# An antibody Fv against an InsJ-like helix-turn-helix domain

A helical tyrosine marks this binding site, offering both an aromatic ring to lean against and a hydroxyl for hydrogen bonding. It belongs to the target, the insertion element IS150 protein InsJ-like helix-turn-helix domain-containing protein from Bacillota.

Target sequence: MKINRSALVQLAETRNWSIPELAKRLGVNYSYLYRIIQGEKQGGAKLWSGIYSLCKQEGLSIEDYIHMEDR

Starting Fv: VH: EVQLVQSGAEVKKPGSSVKVSCKASGGTFRKDVISWVRQAPGQGLEWMGGIIVTSGKTNYAQKFQGRVTITADESTSTAYMELSSLRSEDTAVYYCARASVLFGDFLESWGQGTLVTVSS VL: NFMLTQPHSVSESPGKTVTISCTRSSGSIDDGIMYWYQQRPGSAPTTVIYRDDKRASGVPDRFSGSIDSSSNSASLTISGLKTEDEADYYCQSLDTSINLFVFGGGTKLTVL

In silico complex, binder last:
């Protein structure tokens, strides 16, 4: 599974959230999230769980933020 | 490129208030966080507080809670910091600094500073 | 809550290399993001390093930032020192638990 980094950034920008604020809402450390957004890391299950919970809470579609990486 | 221009130096008496302005140009002010940082003569940088321009939400360092008020006016792209009940130890250069809301932990651009002298 | 501790001063000769440390007092330095500012006398601070190790626009490549998890510290390294590097240097990180911008105490760099 692959995180849609640009969609996460766009969500934060639309909501006027900082990266630290987005990290808090996703339940992850903000330095970790910065590295995901910079492309230095792929997210793991904790980040996927945070995205799912945030999408449910905000009425967002999870497939906009997470997709299956094909071979 | 964002530029921040602050109001001029002020001399104040103990017990009075000062209001310093910070005018932004060259960017999207409504997407900014404006922080205020002071520096007493020969001392380090001390963060006082900040404002998210579009929402008006403020956050103040505990040391200044109750004495500092930070505001912003989107129509003039200007932020303000007012410090009340001035004492001689408030003599400092006061800087405004700008971050985007997205990268709100990064003080990317700084104003030129405003010297406030509190003398008895 | 954490503090950032810097040496009060460092000095080194032109052409040499200096490292300015910034040690985080509690919690892991890997849980935060480090910024470095340069302040020349009479001037406002300017950014030299952002997001741990990235040089700000116009900053020479002889400036570098790094993080050492084992010592819980960040470092600003300046190689090929020039007299124009003489300034005060501040590290800064956000304490997300209280939404506080934490500055180090500052380091005066003297180039002799």
């Amino acid at each position: 599974m692959k995180i849609n980094r640009s969609a996460l950034v766009q969500l934060a920008e639309t909501r006027n959230w900082s990266i630290p604020e987005l990290a808090k809402r996703l339940g992850v450390n903000y330095s970790y999230l910065y590295r995901i957004i910079q492309g230095e890391k792929q997210g793991g299950a904790k980040l996927w769980s945070g995205i799912y919970s945030l999408c449910k809470q905000e009425g967002l579609s999870i497939e906009d933020y997470i997709h299956m990486e094909d071979r | 490129e964002v530029q921040l221009v602050q109001s001029g130096a002020e001399v104040k008496k103990p017990g009075s208030s000062v209001k310093v302005s910070c005018k932004a140009s060259g960017g999207t002010f409504r997407k900014d966080v404006i922080s205020w940082v002071r520096q007493a003569p020969g001392q380090g940088l001390e963060w006082m507080g900040g404002i998210i321009v579009t929402s008006g939400k403020t956050n103040y360092a505990q040391k200044f809670q109750g004495r500092v008020t930070i505001t912003a006016d989107e129509s003039t792209s200007t932020a303000y910091m007012e410090l009340s009940s001035l004492r001689s130890e408030d003599t400092a250069v006061y800087y405004c600094a700008r971050a985007s809301v997205l990268f709100g932990d990064f003080l990317e651009s700084w104003g030129q500073g405003t010297l406030v002298t509190v003398s008895s | 809550n954490f503090m950032l501790t810097q040496p009060h001063s460092v000095s080194e000769s032109p052409g040499k290399t200096v490292t300015i440390s910034c040690t985080r007092s509690s919690g892991s330095i890997d849980d935060g993001i480090m910024y470095w500012y340069q302040q020349r006398p009479g001037s406002a601070p300017t950014t030299v390093i952002y997001r741990d190790d990235k040089r700000a626009s116009g900053v020479p490549d002889r400036f570098s930032g790094s993080i050492d998890s084992s010592s819980n510290s960040a470092s600003l390294t300046i190689s090929g020192l020039k007299t124009e590097d003489e300034a005060d240097y501040y590290c800064q990180s956000l304490d997300t638990s209280i939404n506080l911008f934490v500055f180090g105490g500052g380091t005066k760099l003297t180039v002799l």

Every structure and effect on binding described here comes from computation rather than experiment. Binder residues carry H: or L: for the heavy or light chain, target residues have no prefix, and numbering is sequential along each chain. Each variant is made from, and compared with, the best design so far, called the reference.

In the starting model, CDR-H3 meets Asn16, Ile19 and Tyr34. The light chain shares Tyr34 and covers Pro20, Asn29, Tyr30, Ser31, Arg35, Gln38 and Glu40.

## CDR-H3 beside Ile19 and Tyr34

Is the H:Phe103Leu variant a tighter or a looser binder than the starting design?

Prediction: Far looser. The CDR-H3 phenylalanine rests against both Ile19 and Tyr34, whereas the leucine variant cannot be placed reliably on the target. A smaller, nonaromatic side chain may be unable to span these two helical residues. The starting design remains the reference.

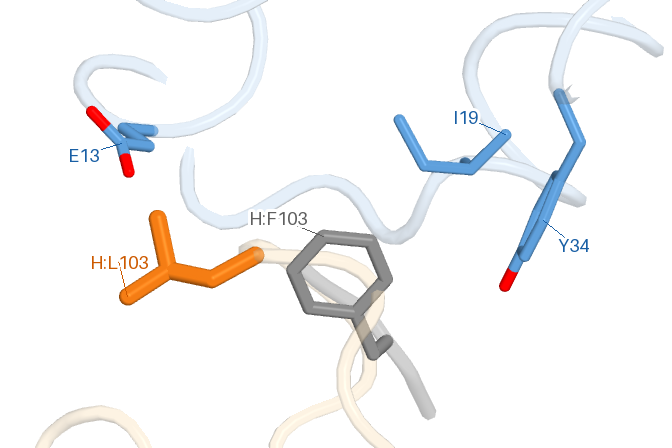
H:Phe103Leu is overlaid on the reference pose, with the old side chain gray, the new one orange, and target residues Glu13, Ile19 and Tyr34 blue. Throughout, dashed lines are the polar contacts of just the one model drawn; a bond that most other predictions lack is treated as absent in the text.

Does H:Phe103Tyr damage binding to the target?

Prediction: It doesn't; binding improves. Tyrosine keeps the ring's contacts with Ile19 and Tyr34, although L:Arg51 loses its packing against Gln38. Together with the leucine result, this suggests a preference for an aromatic ring, but the contacts do not explain why the hydroxyl helps. This variant becomes the reference.

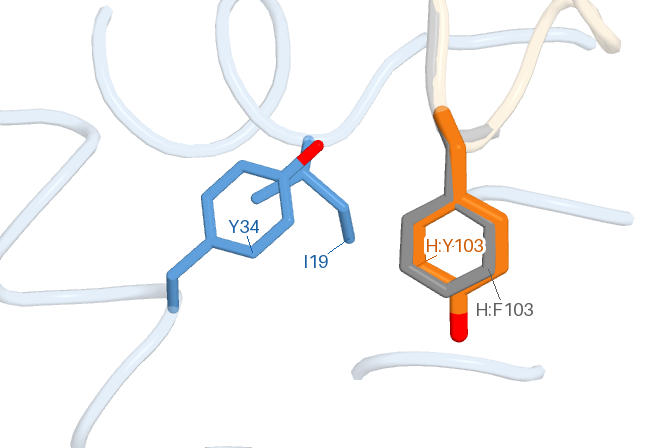
H:Phe103Tyr is shown with target residues Ile19 and Tyr34.

Does H:Gly104Ser weaken or strengthen binding?

Prediction: It strengthens binding. Glycine only grazes Ser18, and serine brushes both Ser18 and Pro20, while L:Arg51 regains its contact with Gln38. With so little direct contact, the benefit may come from serine restricting the flexibility of CDR-H3. The mutation is carried forward.

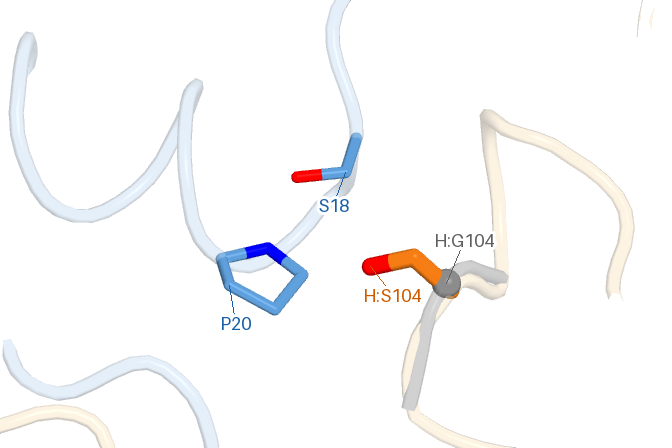
H:Gly104Ser is shown with target residues Ser18 and Pro20.

## Around Asn16 and Arg35

Does H:Thr54Ile + L:Gly32Leu favor or disfavor binding?

Prediction: It favors binding. In CDR-H2, threonine hardly reaches Asn16, while the larger isoleucine packs against it. In CDR-L1, leucine retains the backbone hydrogen bond that glycine makes with Arg35. Elsewhere, hydrogen bonds form from H:Lys31 to Asn16 and from L:Ser93 to Tyr30, and L:Asp31 settles against Asn29 again. The pair may seat several loops more snugly, but neither mutation can be credited alone. Both join the reference.

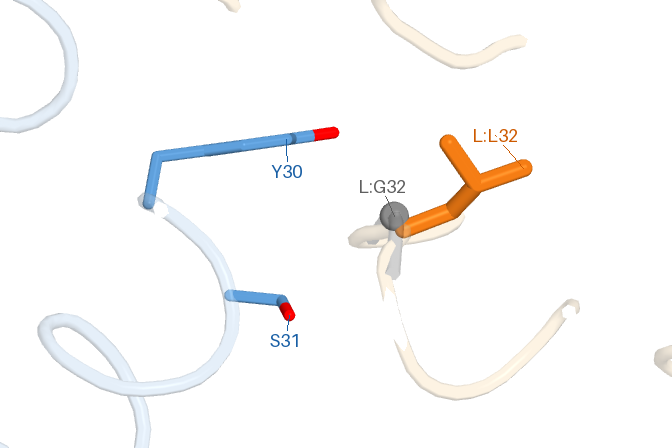
L:Gly32Leu is shown with target residues Tyr30 and Ser31.

Relative to the reference, does the H:Val101Pro variant bind more tightly or more loosely?

Prediction: Much more loosely. Valine in CDR-H3 lies against Asn16, but proline only skims Trp17 and Ser18. The hydrogen bonds from H:Lys31 to Asn16 and from L:Arg51 to Gln38 disappear, as does the packing of H:Tyr103 against Ile19. Proline constrains the backbone and lacks an amide hydrogen, so it plausibly distorts the loop. Valine stays.

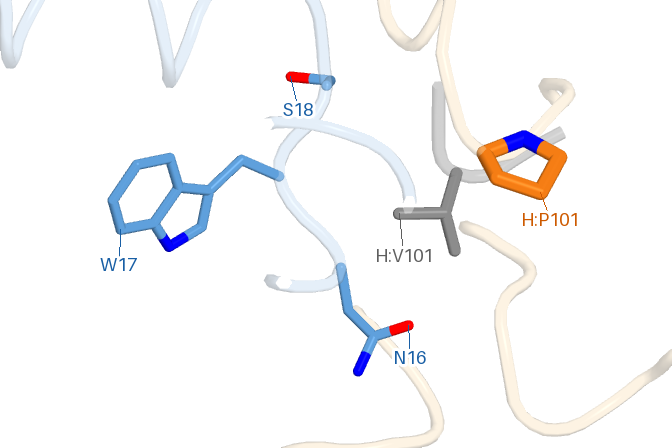
H:Val101Pro is shown with target residues Asn16, Trp17 and Ser18.

Does L:Asp52Thr harm binding?

Prediction: It doesn't; binding is about the same. The CDR-L2 aspartate forms a salt bridge with Arg35, whereas neutral threonine has no persistent target contact. The backbone hydrogen bond from L:Leu32 to Arg35 also goes. These interactions may add little net benefit, as often happens when water competes for polar groups. The reference is unchanged.

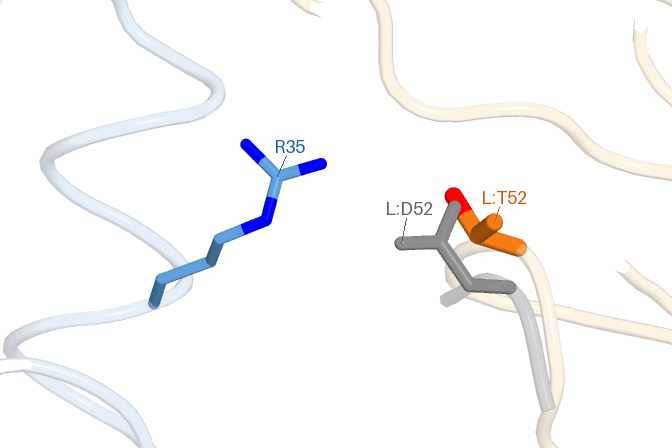
L:Asp52Thr is shown with target residue Arg35.

## The periphery and the light-chain face

Does H:Ser55Asn + L:Leu100Ser weaken or strengthen binding?

Prediction: Neither; it holds steady. These positions, in CDR-H2 and CDR-L3, make no lasting contact with the target before or after mutation. That probably explains why even trading a hydrophobic leucine for a small polar serine matters little. The pair is not kept.

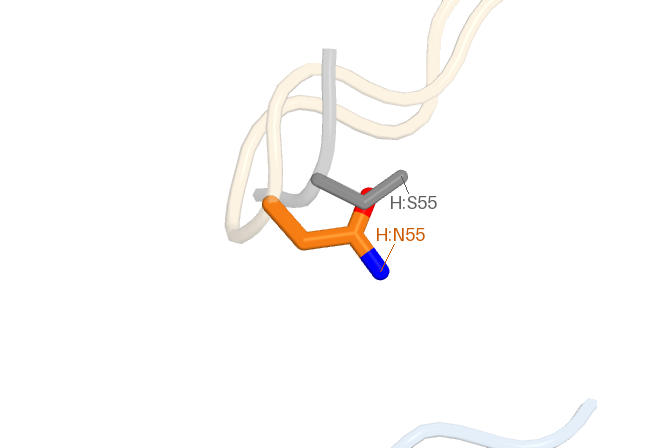
H:Ser55Asn is shown with no target residue near enough to draw.

Is H:Val101Thr + L:Asp30Tyr favorable or unfavorable for binding?

Prediction: Neither. Threonine, similar in shape to valine, preserves the packing against Asn16. In CDR-L1, tyrosine keeps the aspartate's backbone hydrogen bonds to Ser31 and Arg35 and adds packing against Arg35 and Lys41. The extra contact brings the pair no net advantage, and the reference stands.

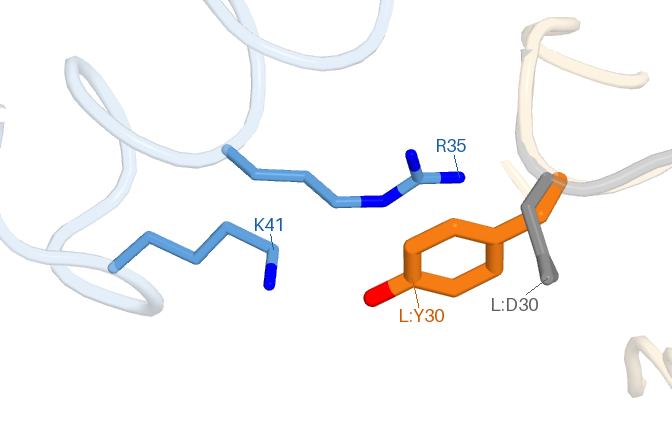
L:Asp30Tyr is shown with target residues Arg35 and Lys41.

Is the L:Arg51Gln variant a tighter or a looser binder than the reference?

Prediction: Neither; affinity roughly matches. At this CDR-L2 position, both arginine and glutamine lie along Tyr34 and hydrogen-bond to Gln38. A long polar side chain seems sufficient, with or without positive charge. The reference keeps arginine.

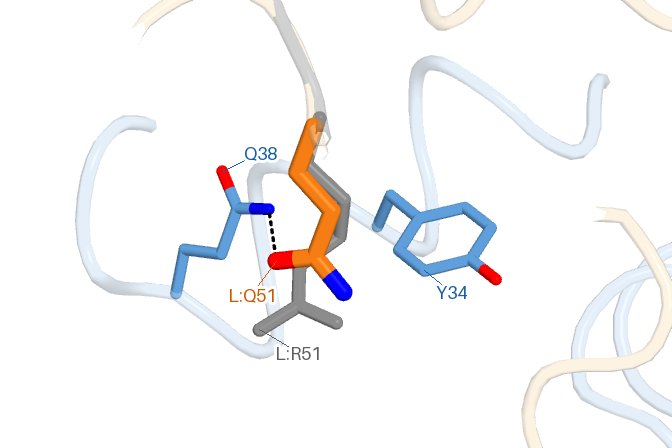
L:Arg51Gln is shown with target residues Tyr34 and Gln38.

Does L:Asp31Trp damage binding?

Prediction: It doesn't; binding is stable. Like aspartate, tryptophan touches Asn29 and makes a backbone hydrogen bond to Ser31. The large ring finds no new partner, suggesting that side-chain identity counts for little at this CDR-L1 position. The mutation is not carried forward.

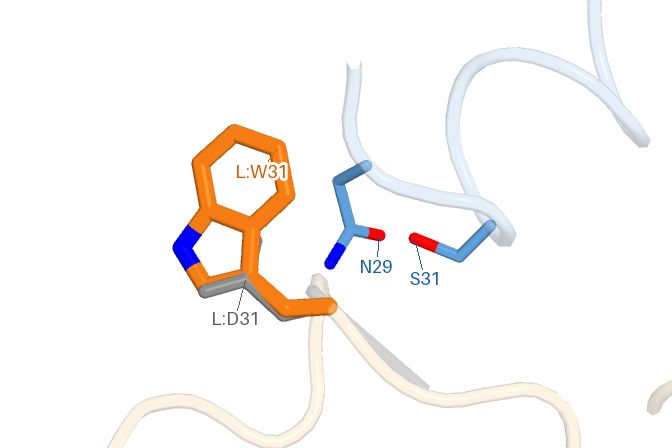
L:Asp31Trp is shown with target residues Asn29 and Ser31.

Is binding weakened or strengthened by L:Asp30Asn + L:Thr96Val?

Prediction: Neither; it stays level. Asparagine maintains the backbone hydrogen bonds to Ser31 and Arg35, as tyrosine does, so these bonds appear not to need a negative charge. In CDR-L3, valine replaces threonine's hydroxyl with a methyl group and still rests on Tyr30. Neither mutation is kept.

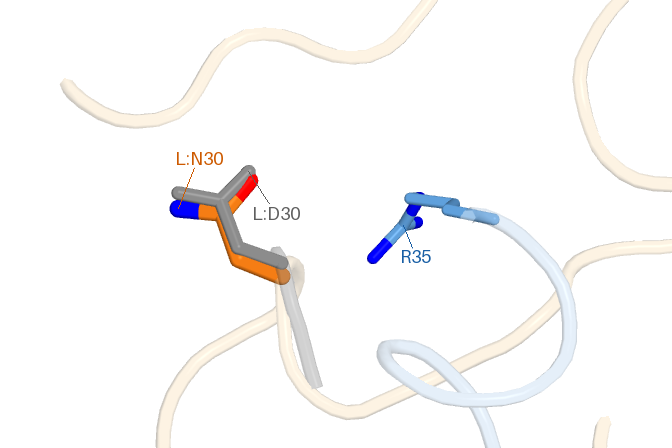
L:Asp30Asn is shown with target residue Arg35.

Does L:Leu94Ile favor or disfavor binding?

Prediction: It does neither. Leucine in CDR-L3 contacts Pro20, and isoleucine reaches both Pro20 and Tyr30. This hydrophobic patch seems to accept either branching pattern. Leucine remains in the reference.

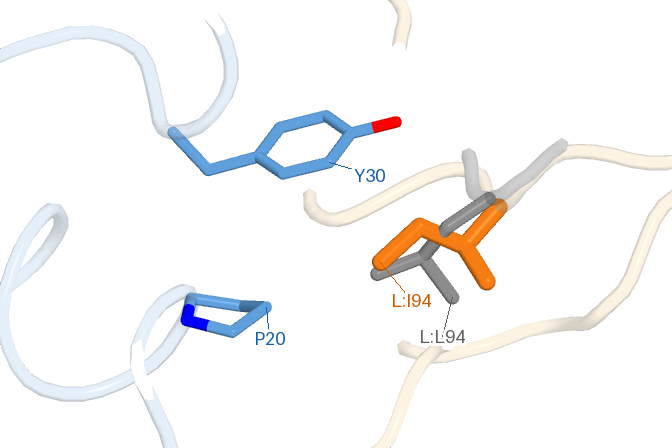
L:Leu94Ile is shown with target residues Pro20 and Tyr30.

## The CDR1 loops at Asn16 and Arg35

Is the H:Lys31Tyr + L:Leu32Trp variant a tighter or a looser binder?

Prediction: Far looser. In the reference, H:Lys31 hydrogen-bonds to Asn16 and L:Leu32 makes a backbone hydrogen bond to Arg35. The variant yields no trustworthy bound arrangement, so its contacts are unknown. The bulky rings may crowd the interface, or the lysine's bond may be missed, but the two effects cannot be separated. The reference is retained.

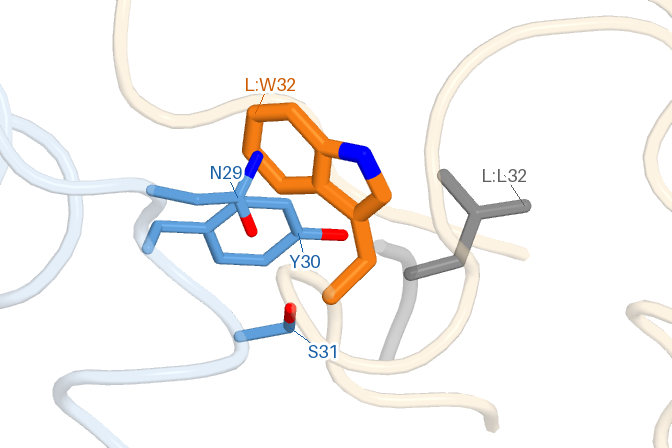
L:Leu32Trp is overlaid on the reference pose with target residues Asn29, Tyr30 and Ser31.

## CDR-H3 from Tyr34 to the Asn16 loop

Does H:Asp105Ser impair binding?

Prediction: It does; binding suffers greatly. Aspartate both hydrogen-bonds to Tyr34 and packs against it, while serine makes only glancing contact. A carboxylate is a good acceptor for a tyrosine hydroxyl, and the shorter, neutral serine probably cannot take its place. Aspartate stays.

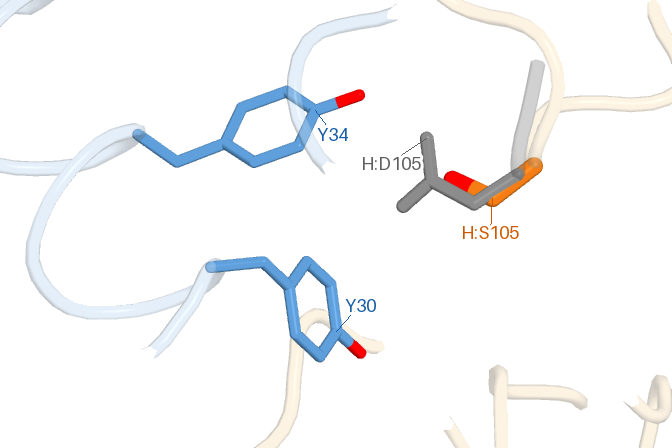
H:Asp105Ser is shown with target residues Tyr30 and Tyr34.

Does H:Val101Ile + H:Ser104Asp weaken or strengthen binding?

Prediction: Neither; it is essentially unchanged. Isoleucine keeps valine's contact with Asn16 and extends to Trp17. Where serine only brushes Ser18 and Pro20, aspartate packs against Ser18 and hydrogen-bonds to it. The cost of stripping water from the new charge may offset these additions. The pair is not adopted.

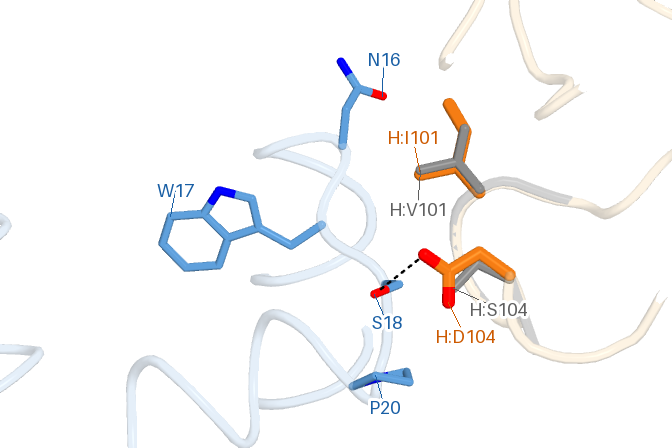
H:Val101Ile + H:Ser104Asp is shown with target residues Asn16, Trp17, Ser18 and Pro20.

Is binding favored or disfavored by H:Val101Leu?

Prediction: Neither. Leucine sits against Asn16 as valine does, and the hydrogen bond from L:Arg51 to Gln38 is lost at no apparent cost. Every side chain tolerated here preserves the Asn16 contact, which proline loses. The reference keeps valine.

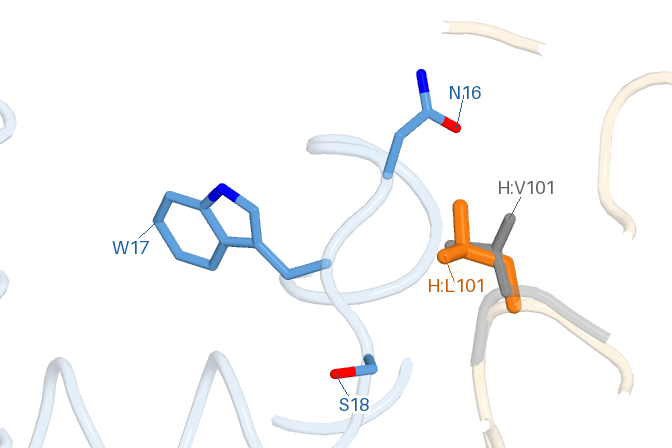
H:Val101Leu is shown with target residues Asn16, Trp17 and Ser18.

## The interface as a whole

The best design overall carries H:Thr54Ile + H:Phe103Tyr + H:Gly104Ser + L:Gly32Leu. It is predicted to bind far better than the starting Fv, and its interface is modelled with confidence.

Its sequence: VH: EVQLVQSGAEVKKPGSSVKVSCKASGGTFRKDVISWVRQAPGQGLEWMGGIIVISGKTNYAQKFQGRVTITADESTSTAYMELSSLRSEDTAVYYCARASVLYSDFLESWGQGTLVTVSS VL: NFMLTQPHSVSESPGKTVTISCTRSSGSIDDLIMYWYQQRPGSAPTTVIYRDDKRASGVPDRFSGSIDSSSNSASLTISGLKTEDEADYYCQSLDTSINLFVFGGGTKLTVL

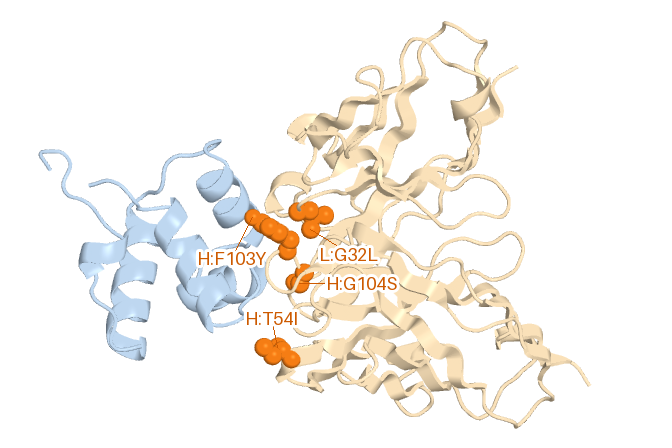
The whole complex shows the target in pale blue and the binder in pale orange, with side chains that differ from the start as orange spheres.

The predictions favor a binder anchored by CDR-H3. This means an aromatic ring at H:103, preferably tyrosine, across Ile19 and Tyr34, and an aspartate at H:105 bonded to Tyr34. Serine is preferred over glycine at H:104, and H:101 suits an aliphatic residue or threonine against Asn16. Isoleucine at H:54 and leucine at L:32 are favored as a pair. H:Leu102 and L:Ile33 supply packing and backbone hydrogen bonds at Ile19 and Tyr30, respectively, although no variant tests them.

Much of the light-chain face tolerates substitution, and neither extra packing there nor the Arg35 salt bridge makes a clear difference to predicted binding. The changes to avoid are leucine at H:103, proline at H:101, serine at H:105, and tyrosine at H:31 combined with tryptophan at L:32.